Side-chain changes in a minibinder against a MerR family regulator

An arginine in a helix of the target, flanked by a tyrosine, a valine and a leucine, was the most distinctive residue of this site, offering both a positive charge and a long hydrocarbon stem. The target was a MerR family transcriptional regulator from Alphaproteobacteria, or possibly one domain of it, and the binder was a 69-residue minibinder. All structures and binding outcomes described here were predicted by computation, and none was measured in an assay.

Target sequence: MQITAVTALFADLPEGELRAWIARGWIRPEPAAQEIAREVVASEGQEWEFEEIDIARVRLVYDLRRAMEIQEDTVPLVLSLLDQVYALRGELRSVLRAIDAQPAPVRESIRALLRR

Starting binder sequence: RRRRRRRRRMAKKFKKAFKKMGIVAKRIFEYLDDNFDDDDSEEFRRFIDRVSAPPVFLIAFLLFLLALA

Predicted structure:
């Protein structure tokens, strides 16, 4: 999804403000594919590809700034804590999927040990 | 009279901030749901959400306190 489409999802989010959030590292979308634009990018605005997680993060920052009215300096702290929570959830998910891939005797043994 | 007005103003500020905390907590969980895909069992989803709920609510609570300041 392109940046103009993303800004349209919100009642009051100018494209310039969203670009500032990207510049601050609060939002980290992927750069759009740019085989020819590699030669032009330095002289023009950067194009971005927003995935669902990027849009969800924009919505979160939007609510922090507009609904909670938190100070700009607090936003990176909150996002850092959320990134740690997200990463730990991902690691736990990987462990659970690995256990689930084991034969039933192994899974049952692990579950019995964890109850202890 | 001035005390009563101040207390009403604080109570209204408290109530407004509390509602916003609920909205933010909901947004945080919606954001975190991206960890999962269609292959993840409902059991795994519920377990992971339960384990991660305390830090999420702590973050939302800290934001609530900051909104009161």
């Amino acid at each position: 999804m392109q940046i103009t489409a993303v800004t349209a999802l919100f009642a009051d989010l100018p494209e310039g403000e969203l670009r500032a959030w990207i510049a601050r590292g609060w939002i980290r979308p992927e750069p759009a594919a740019q085989e020819i634009a590699r030669e032009v990018v330095a002289s023009e605005g950067q194009e971005w590809e927003f995935e669902e997680i990027d849009i969800a993060r924009v919505r979160l920052v939007y609510d922090l700034r507009r609904a909670m009215e938190i100070q700009e300096d607090t936003v990176p702290l909150v996002l850092s804590l959320l990134d740690q929570v997200y990463a730990l959830r991902g690691e736990l998910r990987s462990v659970l999927r690995a256990i689930d891939a084991q034969p039933a005797p192994v899974r049952e043994s692990i579950r019995a040990l964890l109850r202890r | 009279r001035r005390r009563r007005r101040r207390r009403r103003r604080m109570a209204k500020k408290f109530k407004k901030a509390f509602k916003k905390m609920g909205i933010v907590a909901k947004r945080i969980f919606e954001y975190l749901d991206d960890n999962f895909d269609d292959d993840d069992s409902e059991e795994f989803r519920r377990f992971i959400d339960r384990v991660s709920a305390p830090p999420v609510f702590l973050i939302a609570f800290l934001l609530f306190l900051l909104a009161l300041a």

The binder laid two helices and their connecting loop along a largely helical surface. That arginine, target R89, met binder L32, N35, F36, I48, D49 and S52. A script chose the swaps, which are all numbered on the binder, and each step was built on and compared with the best design so far.

Step 1, F44N, increased predicted affinity. In the binder's second helix, the phenylalanine had rested against target L96 and D100. Asparagine kept the L96 contact and formed hydrogen bonds with target D100 and R111. An amide can both donate and accept hydrogen bonds, which probably suited these charged neighbours better than an aromatic ring. The swap was carried forward.

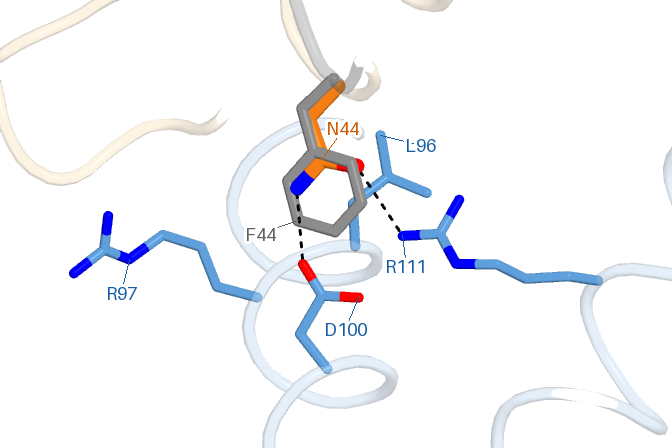
F44N beside target L96, R97, D100 and R111, with the old side chain in gray, the new one in orange and target residues in blue. In every panel, a dashed line is a polar contact in that particular model; the text follows the consensus of the predictions, so the two can differ.

Step 2, I28K+F36L+S52R, was strongly disfavored by the calculation. Binder I28 had touched target L82, while F36 and S52 had met target R89, the serine through a hydrogen bond. The variant could not be placed reliably, so its contacts were unknown. A lysine beside a leucine and an arginine beside another arginine were both plausible liabilities, but neither was tested alone.

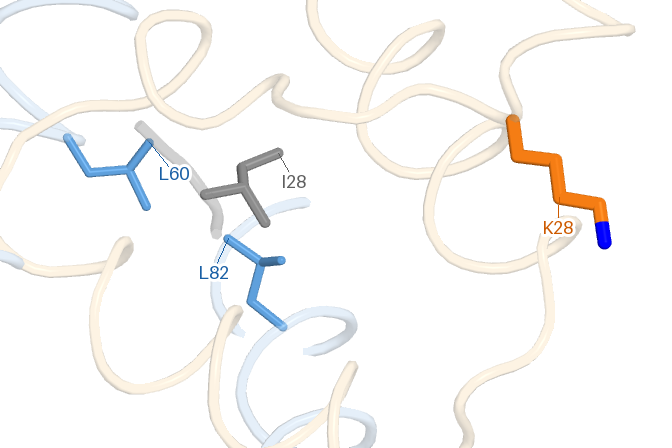
I28K near target L60 and L82, with the variant laid onto the earlier design's pose.

In step 3, L32Q caused a large decrease in predicted affinity. This first-helix leucine had nestled against target V85, Y86 and R89. Glutamine still reached Y86 and hydrogen-bonded to R89, but lost V85, and binder D34 and N35 lost hydrogen bonds to Y86. The position appeared to need a nonpolar side chain, perhaps partly to keep its neighbours in place.

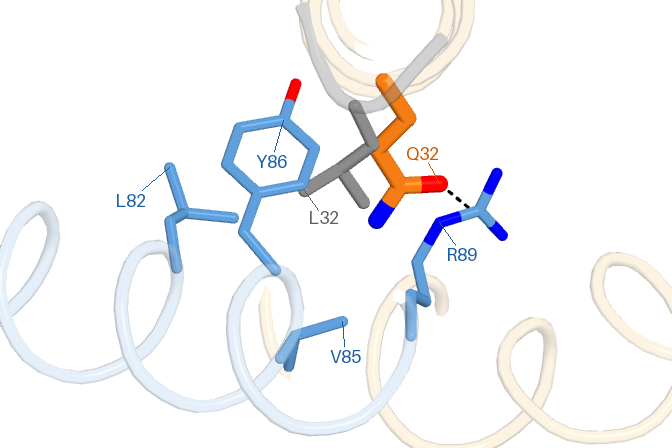
L32Q among target L82, V85, Y86 and R89.

Step 4, I28V+Y31F+I48V, lowered predicted affinity. Binder V28 only grazed target L82, and F31, lacking the hydroxyl, lost the hydrogen bond to target R57 while shifting from L60 toward L82 and Y86. Binder V48 kept target R89 and L92 but no longer reached R93 or L96. Each swap trimmed a side chain at the interface, and the losses may have added up.

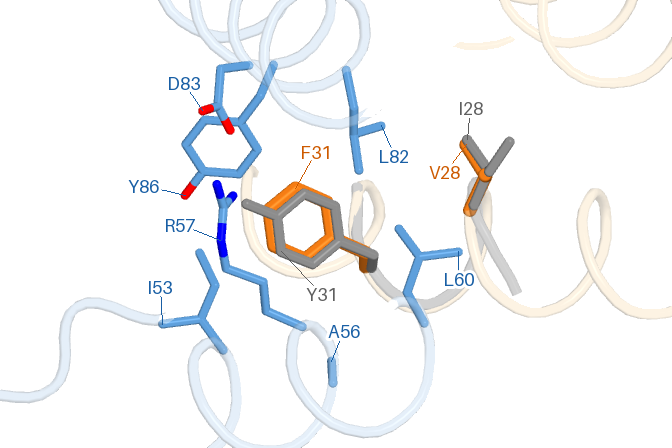
Y31F and I28V with target I53, A56, R57, L60, L82, D83 and Y86.

The calculation disfavored step 5, L32I+D34S+D37E. Binder I32 retained only target R89, losing V85 and Y86, and S34 gave up the hydrogen bond to Y86. In the loop, E37 paired with target R97 instead of R93. New polar contacts elsewhere did not compensate. Isoleucine branches closer to the backbone than leucine, so shape may have mattered at position 32 as well as hydrophobicity, although the accompanying swaps left this uncertain.

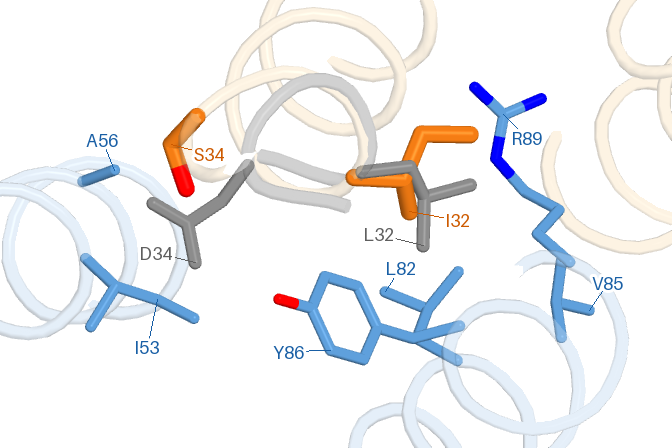
L32I and D34S with target I53, A56, L82, V85, Y86 and R89.

Step 6, K16R, left predicted affinity essentially unchanged. Neither side chain made lasting contact with the target from this spot in the first helix, and the positive charge was preserved. The swap was not kept.

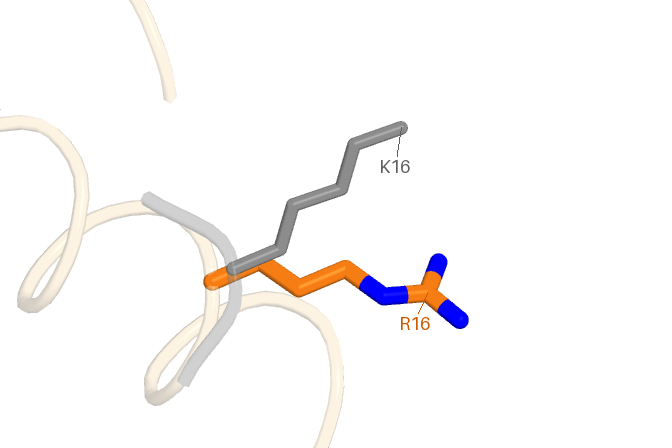
K16R, with no target residue close enough to be drawn.

With K20P+D39E+N44G in step 7, predicted affinity decreased. Proline, which tends to disrupt helices, lost the hydrogen bond from binder K20 to the backbone of target A67, along with the M68 contact. Glycine removed the hydrogen bonds to target D100 and R111. Binder E39 gained a salt bridge with target R97, but any benefit was apparently outweighed.

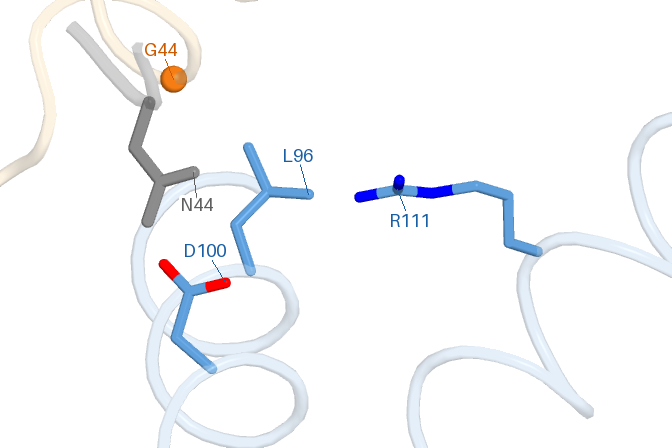
N44G near target L96, D100 and R111.

Step 8, I59V, made no appreciable difference to the prediction. In the second helix, isoleucine had sat against target L81 and L82, whereas valine only brushed them and V78. This nonpolar patch seemed to tolerate a slightly smaller side chain, but I59 was retained.

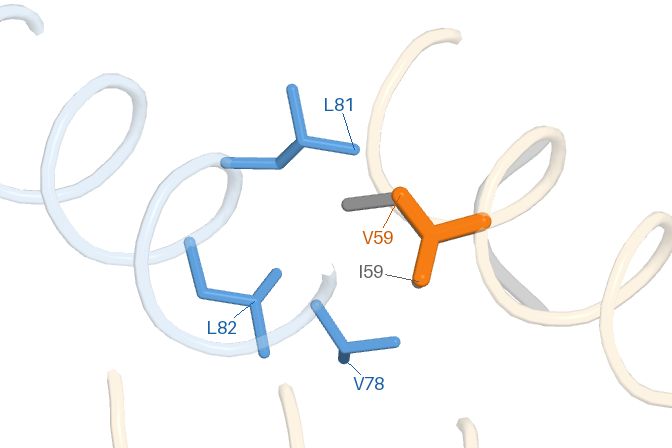
I59V beside target V78, L81 and L82.

Predicted affinity fell sharply in step 9, with D37S+I48E+A67V. Binder I48 had lain among target L92, L96, R89 and R93. Glutamate formed salt bridges with both arginines but lost L92, and first-helix hydrogen bonds to target Y86 disappeared. Binder S37 traded a salt bridge with target R93 for a hydrogen bond to R97, while V67 reached target M68. Stripping water from a charge in a partly nonpolar pocket may have cost more than the salt bridges returned, though I48E was not tested alone.

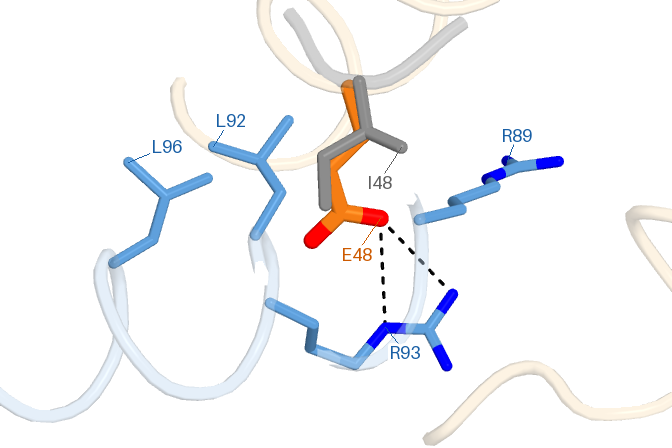
I48E among target R89, L92, R93 and L96.

Step 10, V24L+N35P+S52T, was disfavored by the calculation. Binder L24 touched target L64 instead of M68, and T52 preserved the serine's hydrogen bond to target R89. At the end of the first helix, N35 had hydrogen-bonded to target Y86, R89 and R93, whereas proline held no stable contact. The salt bridge from binder D37 to R93 also went, making a proline-distorted helix end a likely explanation.

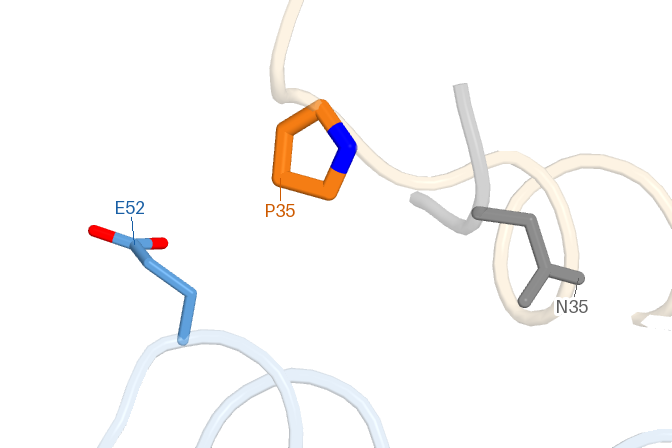
N35P with target E52, the old binder laid onto the new pose.

In step 11, K20M+N35W+D39T reduced predicted affinity. Binder M20 still touched target A67 and M68 but could not supply lysine's hydrogen bond. W35 lay against target Y86, R89 and R93 without asparagine's hydrogen bonds, and T39 gained one to target R97. Nonpolar bulk seemed a poor exchange for the lost polar contacts, though the cost could not be assigned to either site.

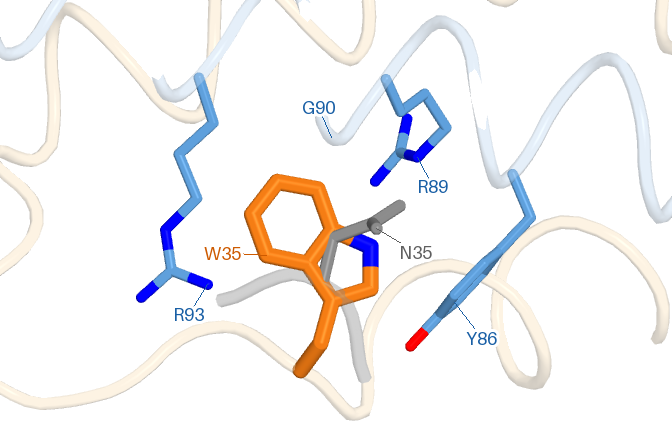
N35W beside target Y86, R89, G90 and R93.

Step 12, N44L+I59A+A67G, decreased predicted affinity. Binder L44 kept target L96 but lost the hydrogen bonds to D100 and R111, consistent with the preference for an amide in step 1. Binder A59 no longer reached target L82, and G67 lost its faint contact with target M68 and may have loosened the helix.

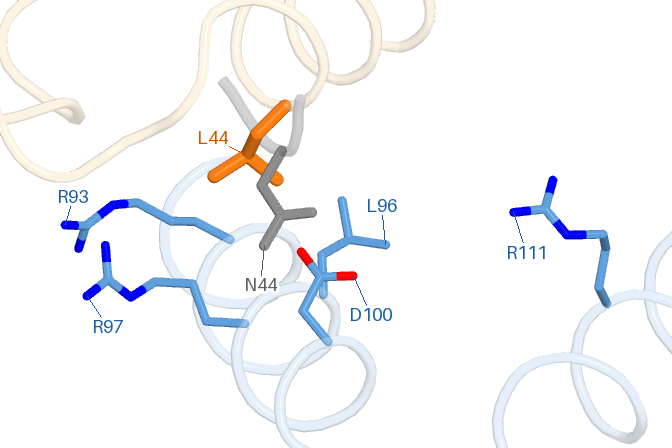
N44L with target R93, L96, R97, D100 and R111.

I48R, in step 13, was heavily disfavored by the calculation. It brought a positive charge close to target R89 and R93 and lost contact with L96, while binder D34 and N35 again lost hydrogen bonds to target Y86. This lone swap showed how sensitive position 48 was. Repulsion probably contributed, but the result with glutamate suggested that the pocket disliked charge of either sign.

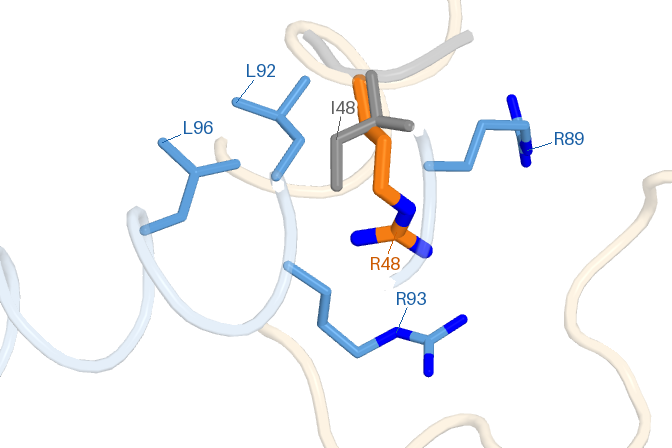
I48R among target R89, L92, R93 and L96.

Step 14, D34M+N35Y+L63M, left predicted affinity about level. Binder M34 lost the hydrogen bond to target Y86 but spread over E52, I53 and A56. Unlike the earlier tryptophan, Y35 hydrogen-bonded to the target backbone, at R89 and G90. Binder M63 exchanged target I70 for M68. Gains and losses may have cancelled, and the best design so far still carried F44N alone.

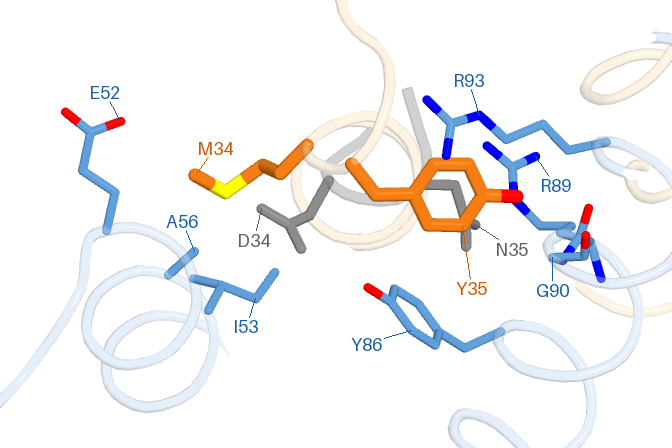
N35Y and D34M with target E52, I53, A56, Y86, R89, G90 and R93.

Step 15, L32A+F47Y+I48L, brought a steep decrease in predicted affinity. No dependable binding arrangement emerged, so new contacts could not be read. Alanine removed most of binder L32's bulk, tyrosine added a hydroxyl where F47 had met target L92 and L96, and leucine changed the branching at position 48. The result fitted the earlier sensitivity of positions 32 and 48 without isolating a cause.

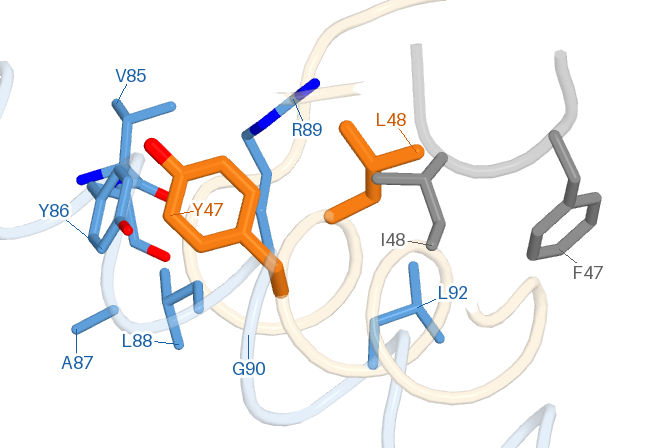
I48L and F47Y near target V85, Y86, L88, R89 and L92, with the variant laid onto the earlier design's pose.

Step 16, D34A+L63I+A69Q, was favored by the calculation. Binder A34 kept target I53 without the hydrogen bond to Y86, so that bond was dispensable here. I63 held target L64 and V78 and exchanged I70 for M68, while binder L66 and A67 settled against target T74 and M68. Binder Q69 stayed clear of the target. Closer seating of the second helix, or alanine's helix-forming tendency, may have helped. All three swaps were carried forward.

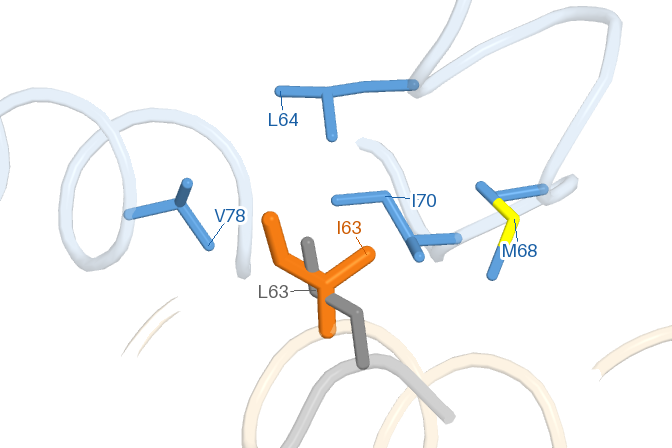
L63I among target L64, M68, I70 and V78.

In step 17, I23R+N35S+D39E increased predicted affinity. Binder R23 made no persistent contact, where isoleucine had only skimmed target D63. S35 kept the Y86 contact and its own backbone hydrogen bond to target R93, but lost asparagine's bonds to Y86 and R89. The longer E39 formed a salt bridge with target R97, and binder F36 came against R93. That salt bridge was a plausible contributor, although it had also formed in the disfavored step 7. These swaps were kept.

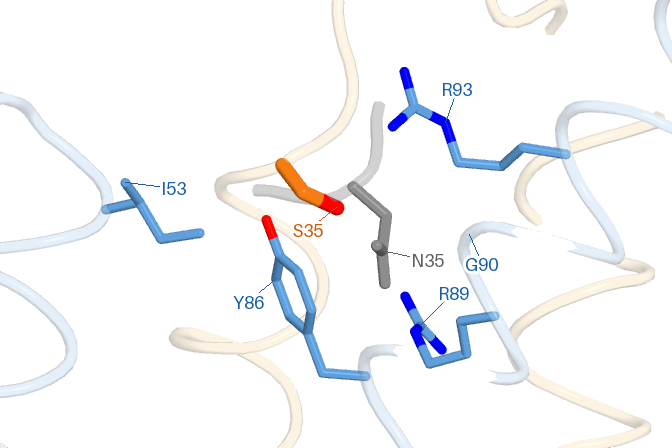
N35S with target I53, Y86, R89, G90 and R93.

The best design overall thus carried I23R+D34A+N35S+D39E+F44N+L63I+A69Q. Its predicted affinity was far higher than that of the starting binder, and its interface was modelled with confidence.

Final binder sequence: RRRRRRRRRMAKKFKKAFKKMGRVAKRIFEYLDASFDDEDSEENRRFIDRVSAPPVFLIAFLIFLLALQ

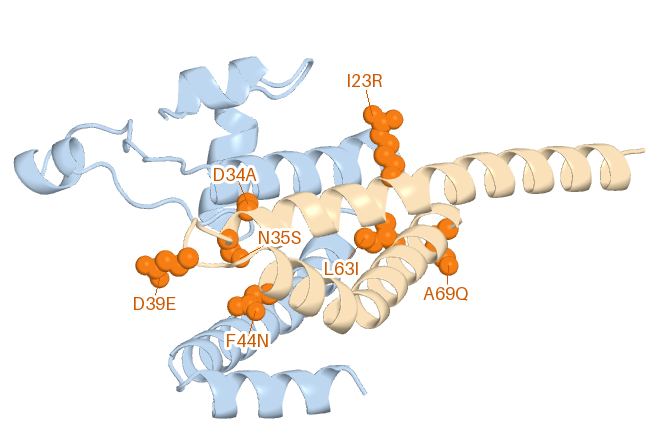
The whole final complex, with the target in pale blue, the binder in pale orange and side chains that differ from the start as orange spheres.

For this target, the predictions favored nonpolar side chains against the stems of its arginines and polar groups around their charged ends. Binder L32, beside target Y86 and R89, and I48, among R89, L92, R93 and L96, had the clearest claim to carrying the interface, since every variant that replaced either was disfavored. Binder I28, Y31, F47, I59 and I63 extended the nonpolar surface, with Y31 also hydrogen-bonding to target R57. Position 44 did best with an amide facing target D100 and R111. The favored design also set acidic residues at binder positions 33 and 49 against target R89, and at 37, 39 and 40 near R93 and R97, while small residues sufficed at 34 and 35. The predictions argued against a polar side chain at 32, a charge at 48 and, less certainly, against proline or glycine in the contacting helices and trimming several nonpolar side chains at once.